Interviewer: The target is a START-like domain-containing protein from Bacteroidota, and the binder is a nanobody, numbered sequentially along its chain.

Target: MAAKKQQYQLEFVLSYSSFSALWDMISTPEGLEAWFADKAERTENNAIRFEWGGQQQTANIKNIKTNEYARFHWEDTPEKYFFEFRLAKNELTGELTLIITDFAFPDDMDDEKQLWESCVSNLCRVLGM

Starting nanobody: QVQLQESGGGLVQAGGSLRVSCAASGRLDGRYTRAWFRQAPGKEREFLAAMGGVGSTSYGDSVRGRFTISRDYAKNSVDLQLDGLRPEDTAVYYCAATFGFGDRRDANRYLYWGQGTQVTVSS

Predicted structure:
């Protein structure tokens, strides 16, 4: 009947040297509001309410491991699905990598990946990259 | 702001075909998904098809194989070709658009809606 979502990852090598600034951008409502959504607000239930064009969508905070990853779950989806931002540093080059894990139906996957690419492009613009 | 306008609805006999079009005011960037839904009297809105900014398509189970979504870049429209129409396809057909995270099949995820175009299939 319904197709199941498949997990995928995208890696973005960033020419940006401030790990702590990048961490704040991906792990706090204030940071996410700068690039990911039009508005982002922490709720009482350990969730972030995002807004695009006046339409709200809430993500539960599944786990935030400081300086490692932030994992979220769209409130009205099965518990097994999540999206995650993870930061890694290449010790040889000093470059930071943003790793995004998400789930998408196979038919939607190419557009979902392009949407993430567009969002990360916006993040880079905001960071002056 | 995005404004959507449907066209192409009408009356058709069972087994026939129609093409409905969804024009958008201004240019939607590649982050927007456009979709078609329909609503018959007394029923909930039903997902028919969606097209993402880079052209990936999704279809509702009830219309897979009969309806085809396509994009016309010259007209800035997303069209739905309705083939093999049946009386139960009679409904108001709505175009919708959203910034694309989330389930494309969930009508509650769509920010912008057209006024709808009536499709009536006679037996």
């Amino acid at each position: 009947m319904a197709a199941k979502k498949q997990q995928y990852q995208l890696e973005f090598v960033l020419s940006y040297s401030s790990f702590s600034a990048l961490w704040d951008m991906i792990s706090t409502p204030e940071g996410l509001e700068a690039w990911f959504a039009d508005k982002a607000e922490r709720t009482e239930n350990n969730a972030i309410r995002f807004e695009w064009g006046g339409q709200q969508q809430t993500a539960n905070i599944k786990n935030i491991k400081t300086n490692e990853y932030a994992r979220f779950h769209w409130e009205d989806t099965p518990e097994k699905y999540f999206f995650e931002f993870r930061l890694a540093k290449n010790e040889l080059t000093g470059e930071l990598t943003l790793i995004i894990t998400d789930f998408a139906f196979p038919d939607d996957m190419d557009d979902e990946k392009q949407l993430w690419e567009s969002c990360v492009s916006n993040l880079c613009r905001v960071l002056g990259m | 702001q995005v404004q959507l306008q449907e066209s192409g609805g009408g009356l058709v006999q069972a087994g026939g075909s129609l093409r409905v079009s969804c024009a958008a005011s201004g240019r939607l960037d590649g982050r927007y998904t456009r979709a078609w839904f329909r609503q018959a009297p007394g029923k909930e809105r039903e997902f028919l098809a969606a097209m993402g900014g880079v052209g990936s398509t999704s279809y509702g189970d009830s219309v897979r194989g009969r309806f085809t979504i396509s994009r016309d870049y010259a007209k800035n429209s997303v069209d739905l070709q309705l083939d093999g129409l049946r009386p139960e396809d009679t409904a108001v057909y709505y175009c919708a658009a959203t910034f694309g995270f989330g389930d494309r099949r969930d009508a509650n995820r769509y920010l912008y809606w057209g006024q709808g175009t009536q499709v009536t299939v006679s037996s």

How does it sit?

Designer: Every structure here is computed, and each effect on binding is a prediction about that interface, never a measurement. The binder's CDR2 hydrogen-bonds to an acidic helix, with G53, V54 and S56 meeting target D111 and S58 meeting target D108. In CDR3, R104 and R105 add salt bridges there, while F101 nestles among target F36, W74, L115, W116 and C119.

Interviewer: Does L111G, in CDR3, gain or lose affinity against that start?

Designer: It gains predicted affinity and becomes the incumbent. The leucine rests against target Q55, whereas the glycine hydrogen-bonds to it through the backbone. Removing the side chain may let the main chain approach this polar residue.

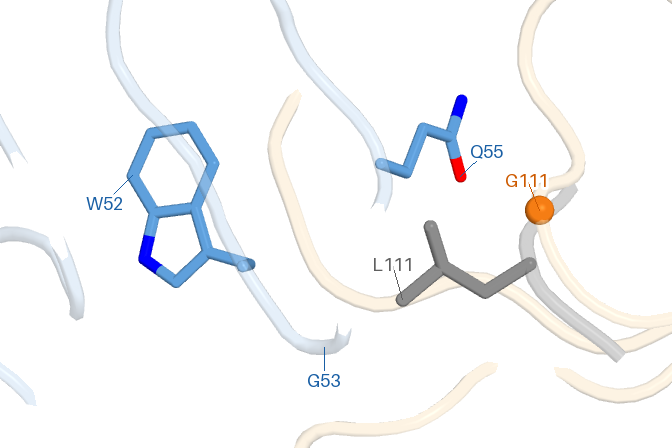
L111G beside target W52, G53 and Q55, with the old side chain gray, the new one orange and target residues blue. Only one of the repeated predictions is pictured each time, with dashes for its possible hydrogen bonds; the text follows the consensus of the predictions, so the two can differ.

Interviewer: Tell me plainly whether F99Y, also in CDR3, helps or harms.

Designer: Neither, really, in the prediction, so the incumbent stays. Phenylalanine touches target W52 and L115, while tyrosine keeps only W52. Elsewhere, binder R105 picks up contact with target F105. The added hydroxyl finds no evident partner.

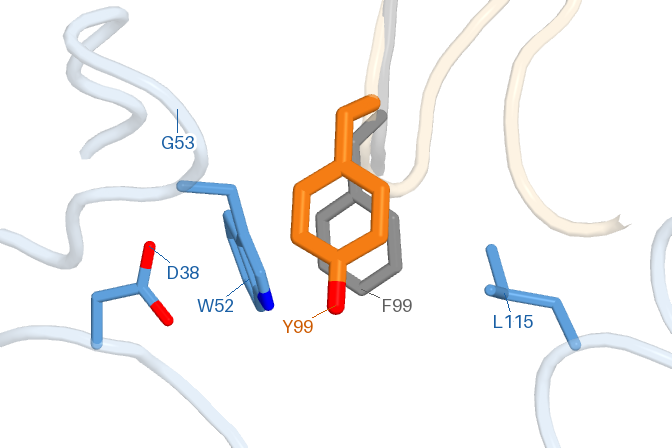
F99Y with target D38, W52, G53 and L115.

Interviewer: Is T98F, next door, an upgrade?

Designer: Yes, a large predicted upgrade, and it carries forward. Threonine hydrogen-bonds to target Q55, which phenylalanine merely grazes. Binder R105 gains contact with target F105 but loses a salt bridge to target D107, and binder D103 leaves F105. These contacts don't explain so large a gain.

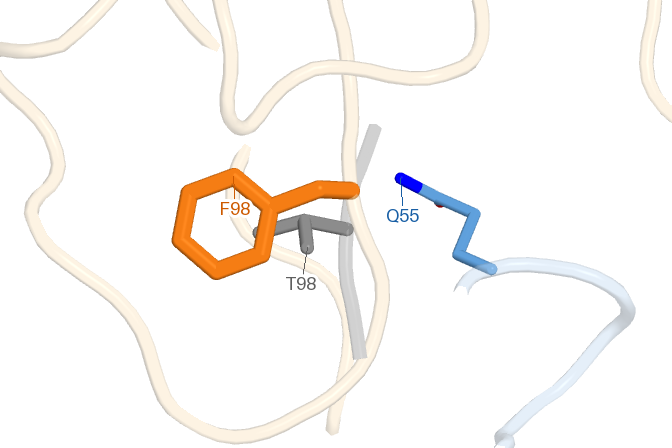
T98F with target Q55.

Interviewer: What happens to affinity with G53E, in the binder's CDR2?

Designer: It is predicted to fall, so we keep glycine. Both residues make the backbone hydrogen bond to target D111. The likely cost is bringing a negative charge up to an already acidic helix.

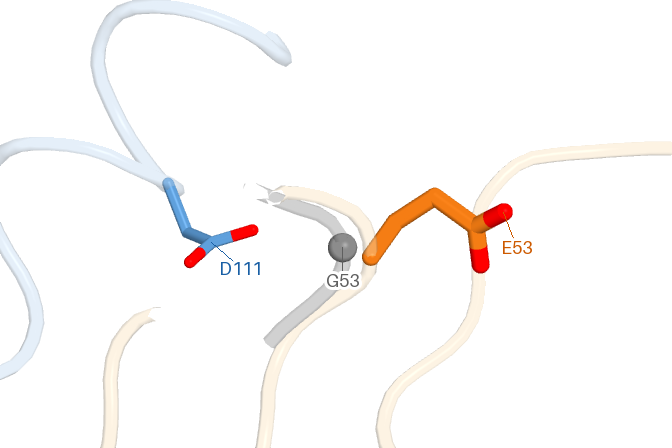
G53E with target D111.

Interviewer: Does S58L, further along CDR2, help or harm?

Designer: It harms modelled binding badly and is dropped. Serine hydrogen-bonds to target D108, while leucine finds no lasting contact. Binder S56 also loses its backbone bond to target D111. I infer that the small hydroxyl helps seat this whole stretch.

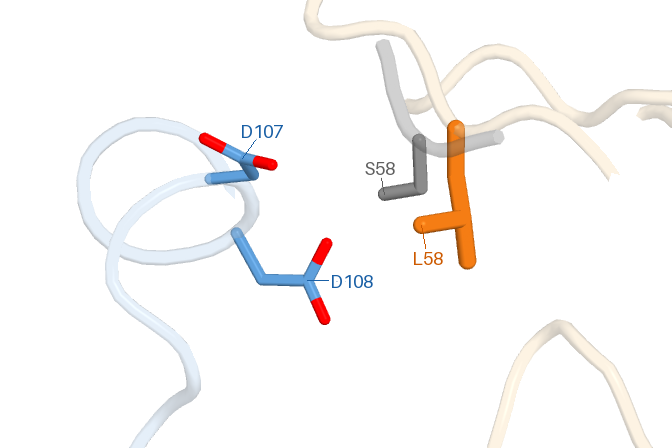
S58L with target D107 and D108.

Interviewer: Are G102N and R109G together, both in CDR3, an upgrade?

Designer: No, a predicted downgrade, and the incumbent stands. Binder 109 keeps its backbone bond to target Q55 but gives up the arginine's hydrogen bond and packing with target Q57. Asparagine at 102, like glycine, only brushes the target. Losing the hold on Q57 could matter, but this design can't separate the substitutions.

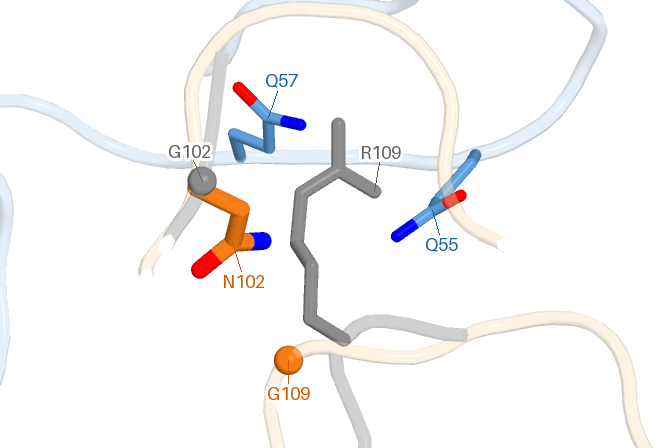
R109G and G102N with target Q55 and Q57.

Interviewer: Does the design with S56W in CDR2 and F101L in CDR3 gain or lose affinity?

Designer: It loses heavily in the prediction, and neither is kept. In the incumbent, S56 bonds to target D111, and F101 lies against target F36, W74, L115 and W116. With both changed, the nanobody can't be placed reliably. Tryptophan may crowd a tight polar site, and leucine may underfill the hydrophobic one, but either could be responsible.

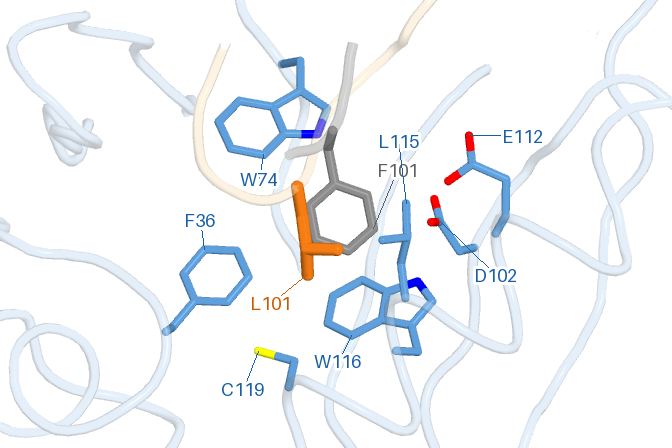
F101L with target F36, W74, D102, E112, L115, W116 and C119.

Interviewer: Do F99L and G102S, in CDR3, help or harm?

Designer: They harm predicted binding, so both go. Leucine retains phenylalanine's contact with target W52, and serine hydrogen-bonds to target Q57, which glycine hardly reaches. Binder S56 and F101 also gain contacts, with target D107 and W52 respectively. None of that explains the decline, though the loop might need glycine's flexibility at 102.

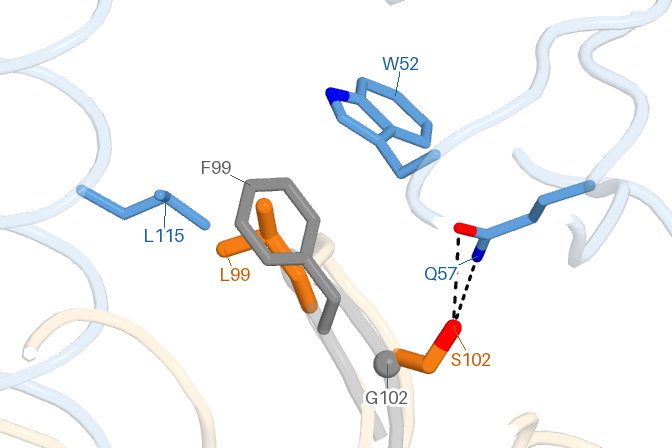
F99L and G102S with target W52, Q57 and L115.

Interviewer: Is G30N in CDR1 with F99A in CDR3 an upgrade?

Designer: Yes, a predicted upgrade, and the pair joins the incumbent. Alanine still touches target W52, so that contact apparently needs no ring. Glycine at 30 skims target D111, and asparagine has no stable partner. Elsewhere, binder R31 gains a salt bridge to target D38 and binder S56 settles against D111, while binder V54 leaves target D110. A small reseating may explain the gain, but neither substitution can claim it alone.

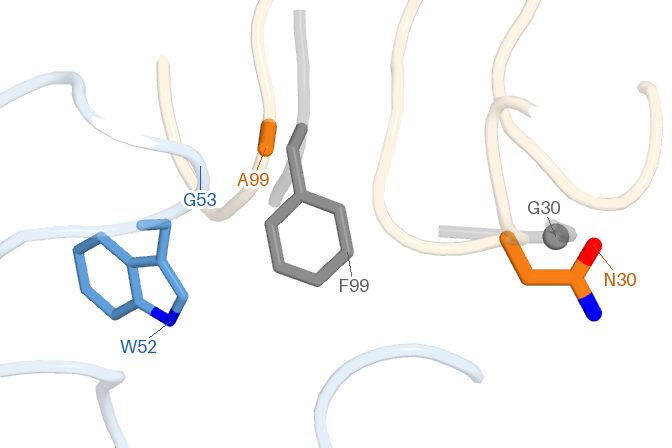
F99A and G30N with target W52 and G53.

Interviewer: Where does affinity go with F98P and R104L, both in CDR3?

Designer: Sharply down, as computed, and the incumbent holds. Beforehand, F98 only grazes target Q55, while R104 forms salt bridges with target D108 and D111. Afterwards, no dependable binding arrangement emerges. Leucine can't pair with those acids, and proline could distort the loop's base, so both are plausible causes.

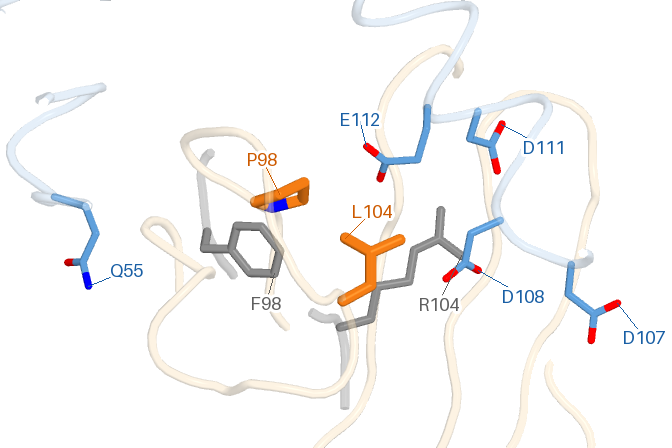
R104L and F98P with target Q55, D107, D108, D111 and E112.

Interviewer: Does R31T in CDR1 with S58Q in CDR2 help or harm?

Designer: The pair is predicted to do great harm and is set aside. Threonine loses arginine's salt bridge to target D38 and most of its contact with target L115. Glutamine lies loosely near target D107 and D108 without serine's hydrogen bond. Two polar anchors go at once, so the blame can't be apportioned.

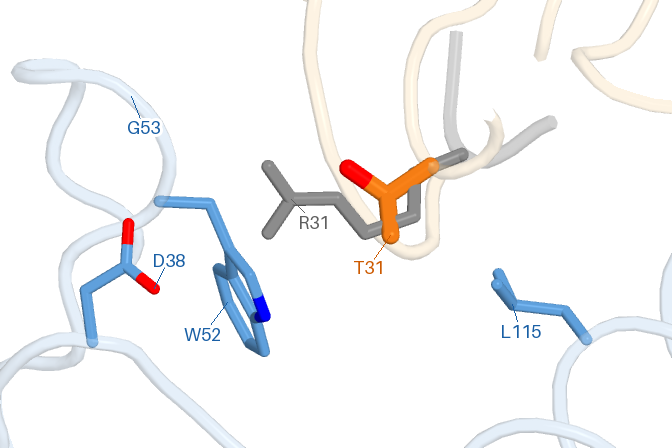
R31T with target D38, W52, G53 and L115.

Interviewer: Is S58K in CDR2 with Y110W in CDR3 an upgrade?

Designer: No, a steep predicted downgrade, so neither stays. Lysine trades serine's bond to target D108 for packing and a hydrogen bond at target D107's backbone. Tryptophan loses tyrosine's faint touch on target Q55. Binder R104 and R109 find new salt bridges, to target E112 and D76, but binder R31 loses target D38, and binder G53 and V54 lose their backbone bonds to target D111. Tryptophan may contribute, yet every design with a larger residue at 58 fares badly, which suggests fit matters more than charge there.

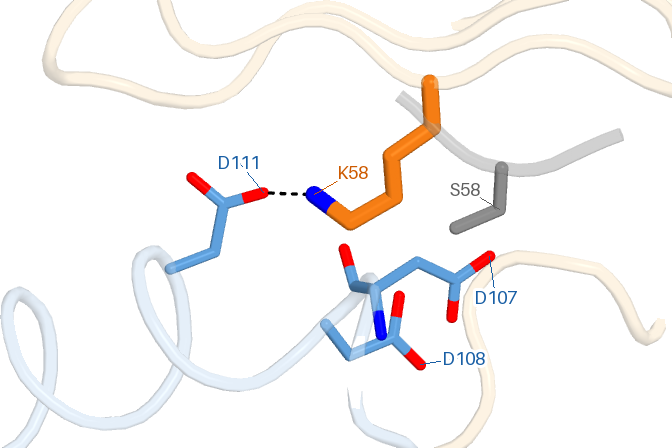
S58K with target D107, D108 and D111.

Interviewer: Does R105I, in CDR3, gain or lose affinity?

Designer: It loses predicted affinity, and arginine stays. Arginine leans on target F105 and forms a salt bridge with target D108, whereas isoleucine sustains neither. Binder S56 also loses packing on target D111. A new salt bridge from binder D103 to target K5 apparently doesn't compensate. The site seems to reward both reach and positive charge.

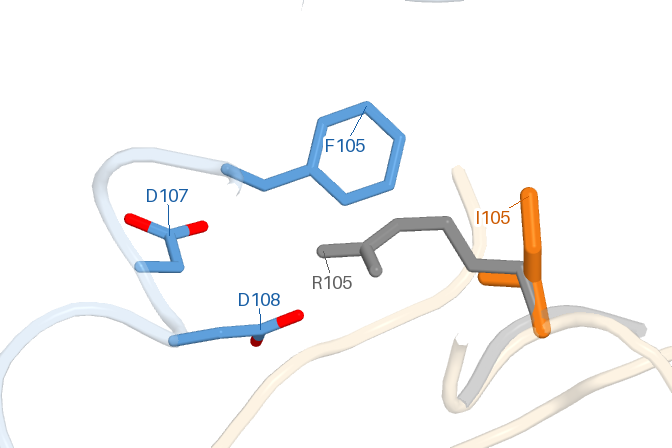
R105I with target F105, D107 and D108.

Interviewer: Does G102N by itself help or harm?

Designer: It harms computed binding, so glycine remains. Asparagine adds a hydrogen bond to target Q57, where glycine makes only glancing contact. All the designs that put a side chain here decline, and this one isolates the position. I suspect CDR3 needs a backbone shape that glycine adopts most easily.

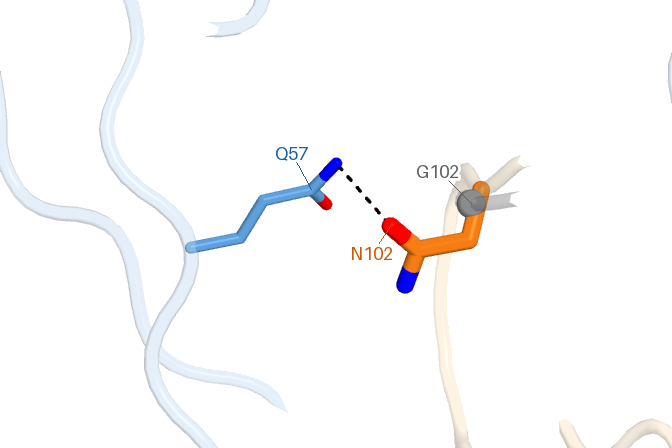
G102N with target Q57.

Interviewer: Is Y32W, in CDR1, an upgrade?

Designer: No, more of a sidegrade in the prediction, so tyrosine stays. Tryptophan presses on target G53, which tyrosine scarcely meets, but the extra contact brings no clear benefit.

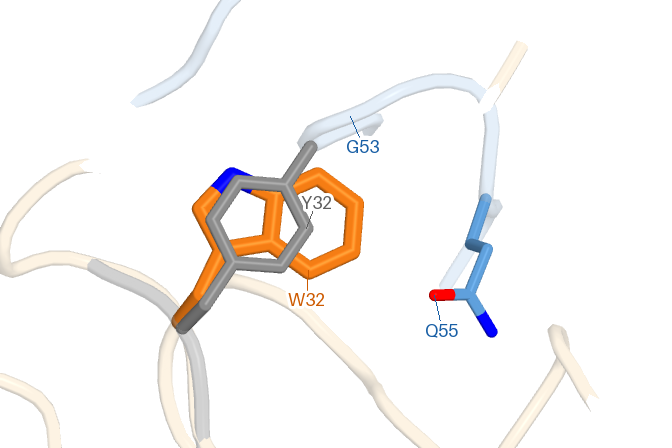
Y32W with target G53 and Q55.

Interviewer: Which design is best overall?

Designer: The one carrying G30N, T98F, F99A and L111G. It is predicted to bind far better than the start, with a confidently modelled interface.

Final nanobody: QVQLQESGGGLVQAGGSLRVSCAASGRLDNRYTRAWFRQAPGKEREFLAAMGGVGSTSYGDSVRGRFTISRDYAKNSVDLQLDGLRPEDTAVYYCAAFAGFGDRRDANRYGYWGQGTQVTVSS

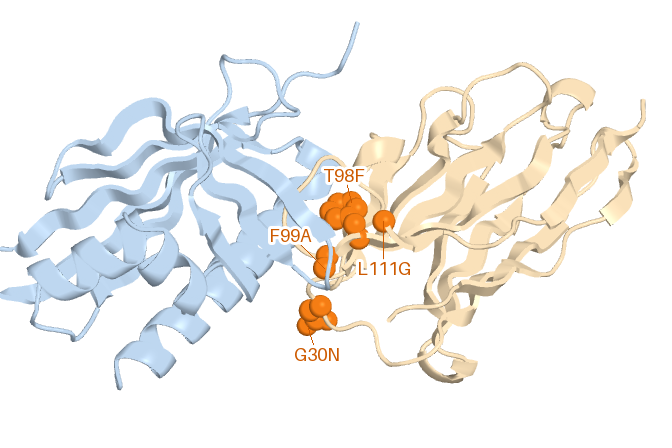
The final complex, with the target pale blue, the binder pale orange and side chains that differ from the start as orange spheres.

Interviewer: What does this target want from a binder?

Designer: The predictions favor a close polar fit to its acidic helix. On the binder, that means glycine at 53, backbone bonds from CDR2 to target D111, serines at 56 and 58, and arginines at 104 and 105. They also favor F101 in the hydrophobic patch, R31 facing target D38 and R109 against target Q57, though these three, like S56 and R104, are only changed in pairs. Binder 98 does well as phenylalanine, 99 can be small, and 102 and 111 do best as glycine. Avoid negative charge at binder 53, bulk at 58, side chains at 102, and hydrophobic replacements for the arginines facing target D108.